Nanobody substitutions against a phage integrase domain

The target is a phage integrase central domain-containing protein from Orbaceae, possibly just one domain of it.

Target sequence: MKQGIDPQVHKAELEQRKQYEIISTFKKVATDWFKVKSSKGLIEITLKGIWNSLELHIFPYIGNSSIFKIKAKDFTKVMEPLRANGKLETIKRLCQRINEIMFML

Starting nanobody: EVKLVESGGGLVQPGGSLRLSCAASGSFSSNSPMGWYRQTPGKQRDLVADIILTFVADYGDSVKGRFTISRDNTKNTVYLQMNSLKPEDTAVYYCYGSARGGRKYWGQGTQVTVSS

Folding the sequences together gives this model.
Amino acid sequence: MKQGIDPQVHKAELEQRKQYEIISTFKKVATDWFKVKSSKGLIEITLKGIWNSLELHIFPYIGNSSIFKIKAKDFTKVMEPLRANGKLETIKRLCQRINEIMFML
Amino acid sequence: EVKLVESGGGLVQPGGSLRLSCAASGSFSSNSPMGWYRQTPGKQRDLVADIILTFVADYGDSVKGRFTISRDNTKNTVYLQMNSLKPEDTAVYYCYGSARGGRKYWGQGTQVTVSS
């Protein structure tokens, strides 16, 4: 049946998939993750600290990138200023948050 | 028990503005997401906007850039500023809140109509 499917239906499905990949940015997925995180009993200052760290270090570089197109090298590049300044604990915490965010998929 | 009360809906011309308010009563945490969904007849409710605390906001694609959500935790109230309204924004707007553990509570809805 796929070979006999109306070309307009197939084109619409491809366009819908393209739109999903465009709107599924890293920041969008992180926002969804943060909604879940906020329901787990953490206090406000902890939640604020988590989000501010993402806003400061991650979102300016890859926040608007499609999460399906982000590669390991992109995270390595994002961490380079922190690594150059010896901020190893900050990198560890950010990597933990990034792993949790990517696991949402 | 949580109760959500919306206000601010009405009739407005295309290009106009409205501001919705939603007040929560009961034990409702400032950490919990609050916001709005909207529904047109025959369709599911769609996310319009929600906010966690006072600073993590999320918007539906069709309203991004035109609508702004804000939250006053001292009054347990969220506000939706709707600018540049279009006929496509015509819907019933439902306030919602999410309690700890993910349970959602819904208001009764307020009608927004954008028409000449």

The site spans two helical stretches, bearing target Lys28, Phe34, Lys35, Glu44 and Trp51, and the loop from Lys40 to Ile43. All structures and binding outcomes here are computed, not measured. Numbering is sequential along each chain, rather than by an antibody scheme. Each mutant is made from the incumbent, the best binder so far, and compared with it.

1. Problem: Which way does affinity move with p.Gly101Tyr? Solution: It is predicted to stay put. The binder's CDR3 goes from grazing target Ser39 to making a backbone-to-backbone hydrogen bond with it, without evident benefit. The incumbent stays.

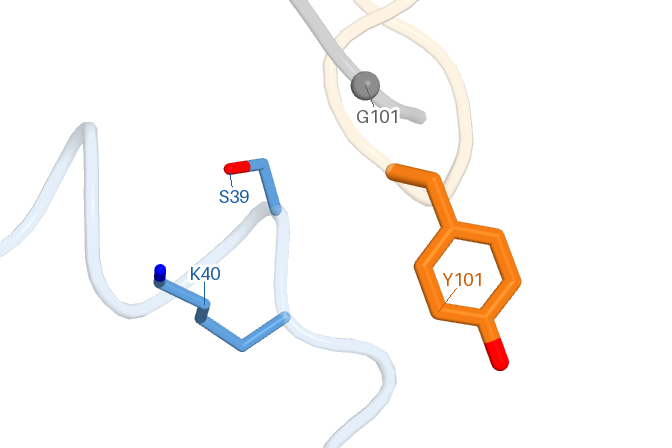
The p.Gly101Tyr substitution beside target Ser39 and Lys40, with the old side chain gray, the new orange and target residues blue. Throughout, dashed lines are the polar contacts of just the one model drawn; the text follows the consensus of the predictions, so the two can differ.

2. Problem: Could p.Pro33Gln with p.Phe55Trp boost binding? Solution: No, predicted binding falls. Binder Pro33 (CDR1) only brushes target Ser38, while Phe55 (CDR2) rests against target Lys48 and Trp51. The mutant has no reliable pose; the larger ring may fit poorly, but neither substitution is isolated.

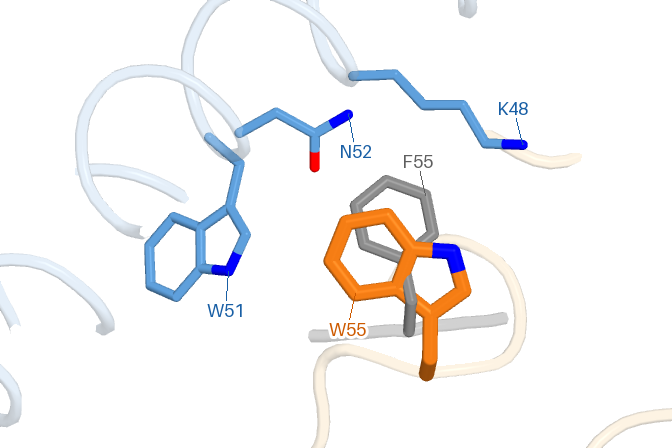
The p.Phe55Trp substitution with target Lys48, Trp51 and Asn52.

3. Problem: Does a mutant carrying p.Asn31Glu, p.Ile52Leu, p.Asp58Glu and p.Gly101Glu retain, exceed or fall short of the incumbent's binding? Solution: It is predicted to fall short, and cannot be placed confidently. The substitutions put several contacts at risk: binder Asn31's hydrogen bond to the target Leu42 backbone, Ile52's packing, and Asp58's salt bridges to target Lys28 and Lys35.

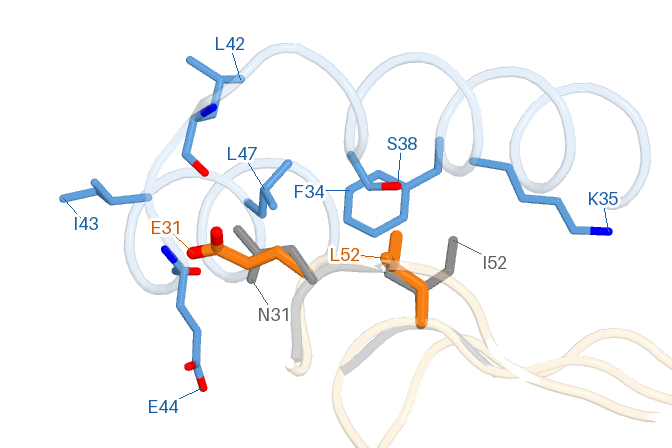
The p.Asn31Glu and p.Ile52Leu substitutions overlaid on the earlier pose, near target Phe34, Lys35, Leu42 and Leu47.

4. Problem: If built, would p.Ile52Val beat the incumbent? Solution: Yes, by a wide predicted margin. Valine keeps isoleucine's CDR2 contacts with target Phe34 and Lys35, and binder Asp50 now packs against Lys35 besides pairing with its charge. Losing one carbon may let the surfaces settle closer. This mutant becomes the incumbent.

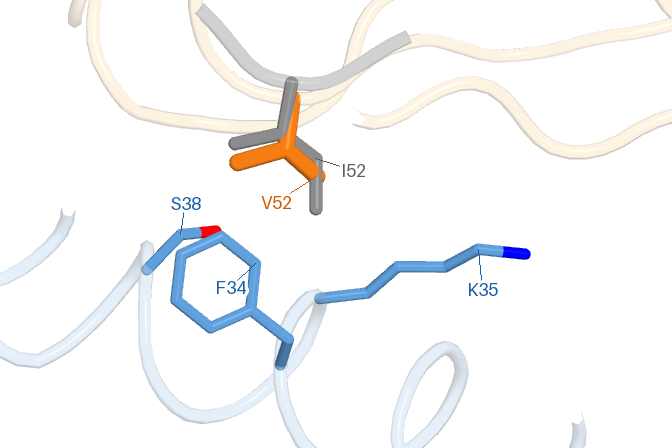
The p.Ile52Val substitution with target Phe34, Lys35 and Ser38.

5. Problem: How does p.Val52Tyr rate as a modification? Solution: Very harmful, by prediction. Valine's fit against target Phe34 and Lys35 gives way to an uncertain pose, suggesting too little room for a ring.

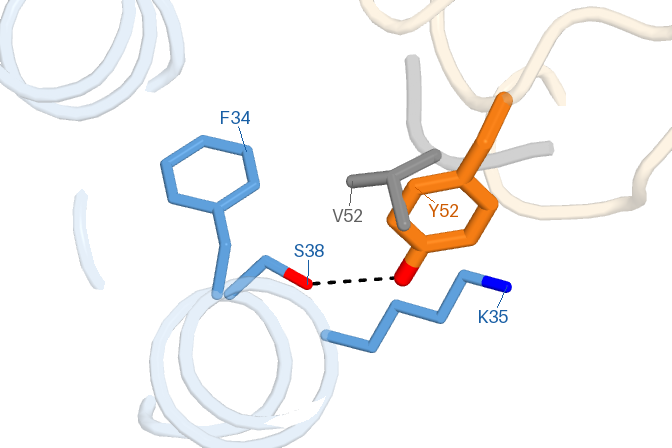
The p.Val52Tyr substitution with target Phe34, Lys35 and Ser38.

6. Problem: Which way does affinity move with p.Ser32Thr, p.Pro33Ile, p.Leu53Phe and p.Gly101Tyr together? Solution: Upward, in the model. Binder position 32 trades a hydrogen bond to target Ser39 for packing on Ser38, and position 33 stays against target Lys35. Binder Phe53 reaches target Leu47 as well as Glu44, Tyr101 meets target Gly41, and Phe55 adds target Phe34 and Leu47. Broader nonpolar contact may outweigh binder Asn31's lost contacts with target Leu42 and Leu47. No single substitution earns the credit, and all four carry forward.

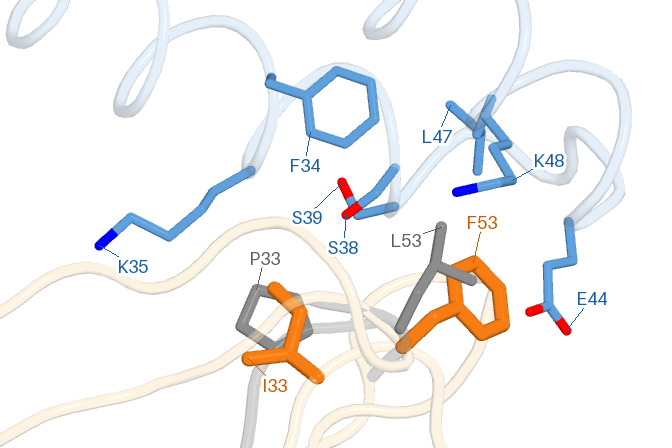
The p.Leu53Phe and p.Pro33Ile substitutions near target Lys35, Glu44 and Leu47.

7. Problem: Could p.Thr32Ile boost binding? Solution: No, predicted binding stays level. Both side chains lean on target Ser38, so the hydroxyl seems dispensable. Binder Tyr101 gains a backbone hydrogen bond to target Ser39, while Phe55 loses target Leu47. Threonine stays.

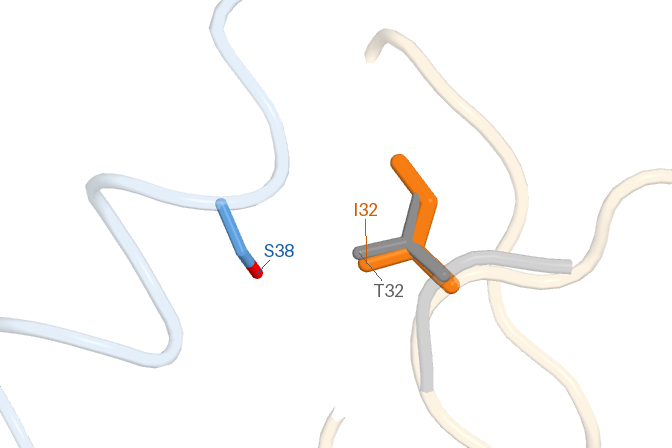
The p.Thr32Ile substitution beside target Ser38.

8. Problem: Does p.Asp50Lys retain, exceed or fall short of the incumbent's binding? Solution: It falls far short in the prediction, with no dependable pose. Binder Asp50, in CDR2, forms a salt bridge with target Lys35; reversing its charge probably turns attraction into repulsion.

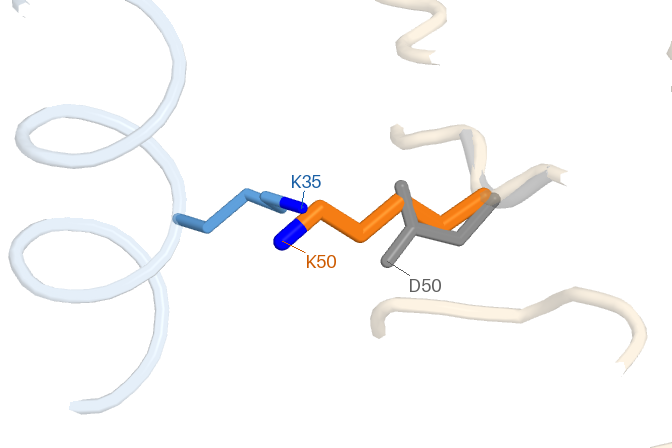
The p.Asp50Lys substitution overlaid on the earlier pose, beside target Lys35.

9. Problem: If built, would p.Ile33Val with p.Val52Asp beat the incumbent? Solution: No, it is expected to trail badly. Both original residues touch target Lys35, and the mutant finds no convincing pose. Burying a carboxylate against target Phe34 could be costly despite the nearby lysine, though shortening binder position 33 may contribute.

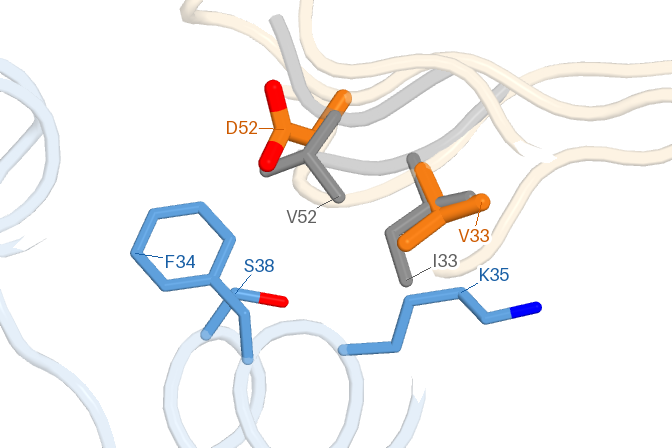
The p.Val52Asp and p.Ile33Val substitutions overlaid on the earlier pose, with target Phe34, Lys35 and Ser38.

10. Problem: How does p.Phe55Leu rate? Solution: Severely harmful to predicted binding. Binder Phe55 lies against target Phe34, Leu47, Lys48 and Trp51, whereas leucine leaves the pose unresolved. Hydrophobicity alone seems insufficient; this aromatic patch probably suits the flat phenyl ring.

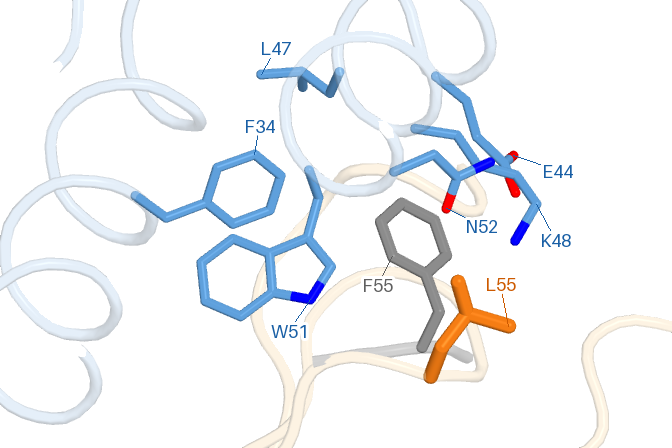
The p.Phe55Leu substitution overlaid on the earlier pose, among target Phe34, Leu47, Lys48 and Trp51.

11. Problem: Where does affinity go with p.Thr32Ile, p.Ile33Pro, p.Phe53Leu and p.Tyr101Asn? Solution: Downward, by prediction. Binder Ile32 only skims target Ser38, Pro33 keeps target Lys35, and Asn101 has no lasting contact. Binder Leu53 swaps target Leu47 for Phe34 and Lys48, while Phe55 loses target Phe34 and Leu47. New hydrogen bonds from binder Ser30 and Asn31 apparently cannot compensate for the altered packing.

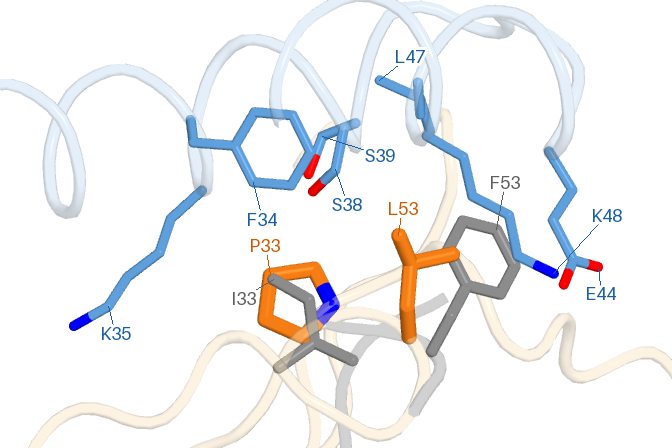
The p.Phe53Leu and p.Ile33Pro substitutions near target Phe34, Lys35, Glu44 and Lys48.

12. Problem: Could p.Asp50Leu, p.Arg100Ser, p.Tyr101Gly and p.Gly102Met boost binding? Solution: No, predicted binding drops steeply, and no trustworthy pose emerges. The mutant removes the charge paired with target Lys35 and both CDR3 side chains at target Gly41. Losing the salt bridge is a plausible cause, but is not tested separately here.

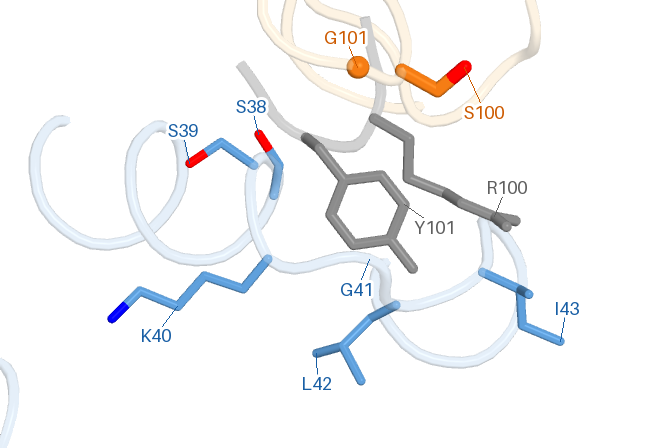
The p.Arg100Ser and p.Tyr101Gly substitutions overlaid on the earlier pose, along target Ser38 to Ile43.

13. Problem: Does p.Ala57Thr with p.Ala99Ser retain, exceed or fall short of the incumbent's binding? Solution: It is predicted to exceed it. Binder position 57 (CDR2) still just grazes target Thr31, and Ser99 (CDR3) newly brushes target Ser38 and Ser39. Binder Thr32 and Val52 lose their packing on target Ser38 and Lys35, respectively. These contacts do not explain the gain. Both substitutions enter the incumbent.

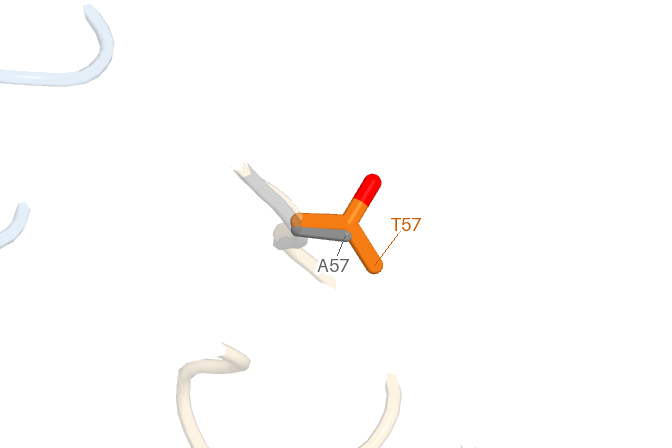
The p.Ala57Thr substitution, with no target residue close enough to draw.

14. Problem: If built, would p.Arg100Ser beat the incumbent? Solution: Probably not; they are modelled as even. Serine loses the packing on target Gly41 but keeps the backbone hydrogen bonds to target Lys40 and Gly41, which need no long side chain. Binder Lys75 also gains a salt bridge to target Glu44. Arginine stays.

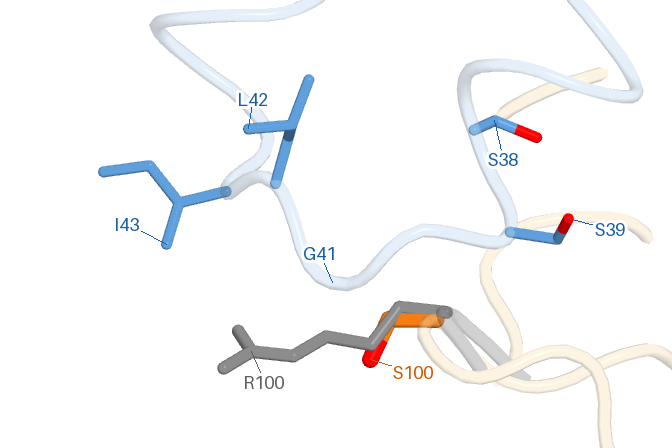
The p.Arg100Ser substitution near target Ser39, Gly41 and Leu42.

15. Problem: How does p.Val52Phe with p.Phe55Trp rate? Solution: Strongly harmful, according to the model, with no credible pose. Both binder positions adjoin target Phe34, so enlarging them may crowd the interface, as tyrosine at 52 already suggests.

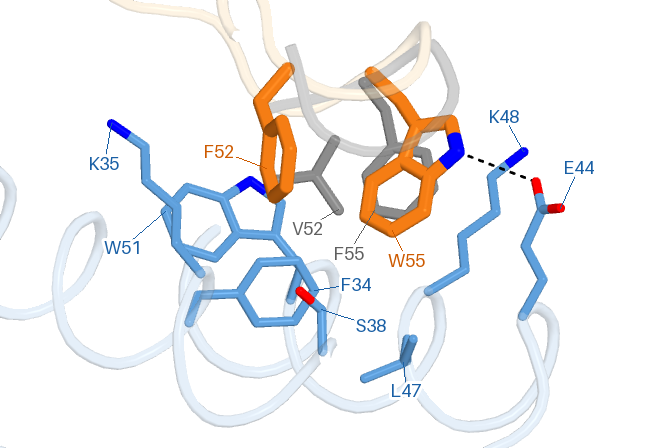
The p.Phe55Trp and p.Val52Phe substitutions near target Phe34, Lys35, Lys48 and Trp51.

16. Problem: Which way does affinity move with p.Ile33Thr, p.Phe55Trp, p.Thr57Tyr and p.Gly102Ala? Solution: Sharply downward, in the prediction. Binder Thr33 leaves target Lys35 and merely brushes Ser38, while Trp55 gains target Glu44 and Leu47 but loses Trp51. Binder positions 57 and 102 remain marginal. The lost packing may matter, though blame cannot be divided.

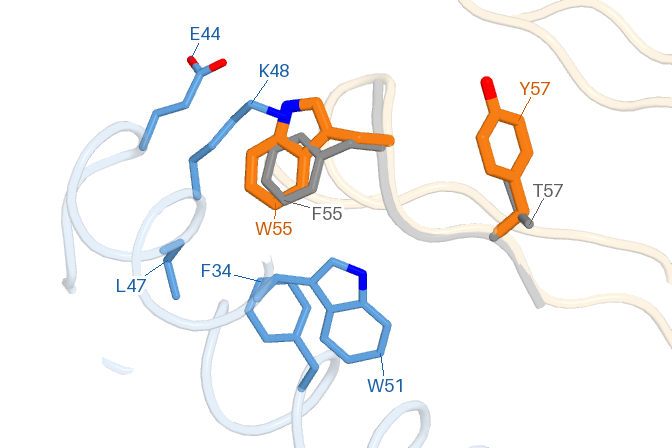
The p.Phe55Trp and p.Thr57Tyr substitutions near target Phe34, Leu47, Lys48 and Trp51.

17. Problem: Could p.Asp58His, p.Ser99His, p.Arg100Met and p.Gly102Glu boost binding? Solution: No, predicted binding is much weaker and the pose is uncertain. Histidine removes the binder's charge that bridges target Lys28 and Lys35. Larger residues at binder positions 99 and 102 might also crowd target Ser39.

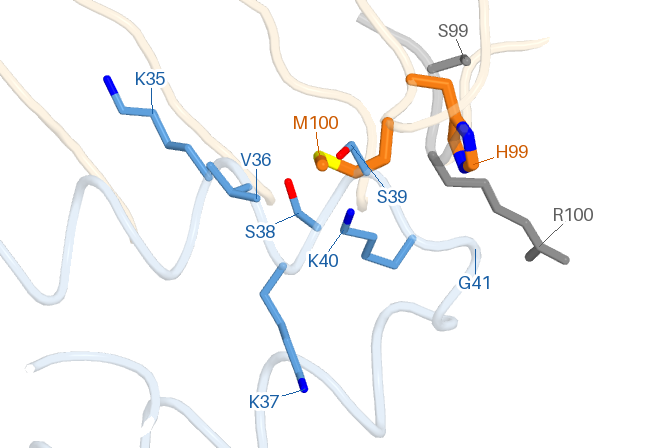
The p.Arg100Met and p.Ser99His substitutions overlaid on the earlier pose, along target Lys35 to Gly41.

The best design is mutant 13, with a confidently modelled interface and far better predicted binding than the start. It carries p.Ser32Thr, p.Pro33Ile, p.Ile52Val, p.Leu53Phe, p.Ala57Thr, p.Ala99Ser and p.Gly101Tyr.

Final sequence: EVKLVESGGGLVQPGGSLRLSCAASGSFSSNTIMGWYRQTPGKQRDLVADIVFTFVTDYGDSVKGRFTISRDNTKNTVYLQMNSLKPEDTAVYYCYGSSRYGRKYWGQGTQVTVSS

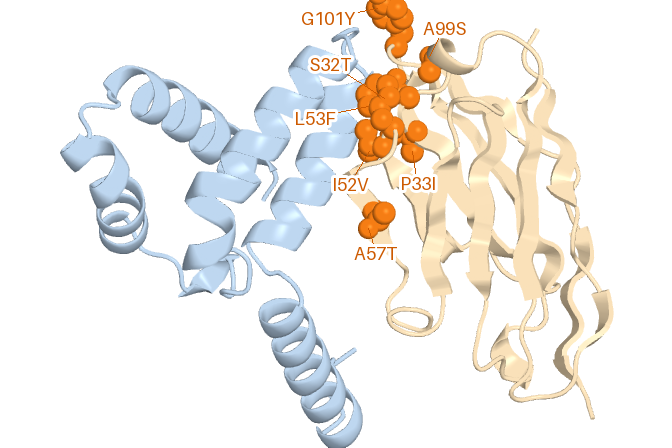
The final complex, target pale blue and binder pale orange, with side chains that differ from the start as orange spheres.

The predictions favor an interface carried by CDR2. Binder Asp50 and Asp58 supply negative charge for target Lys35, with Asp58 also reaching Lys28. A small hydrophobic valine at binder position 52 suits target Phe34, while binder Phe55 and Val56 cover target Phe34 and Trp51. Binder Ile33 on target Lys35 and Phe53 on target Glu44 and Leu47 belong to a favorable combination, though their separate value is unknown. CDR3 holds the target's Lys40–Gly41 loop through backbone hydrogen bonds, and single substitutions at binder positions 32, 100 and 101 are tolerated.

The clearest things to avoid in the binder are lysine at 50, tyrosine at 52 and leucine at 55. Tryptophan at 55, aspartate or phenylalanine at 52, and replacement of Asp58 also accompany weaker predicted binding, but only alongside other substitutions.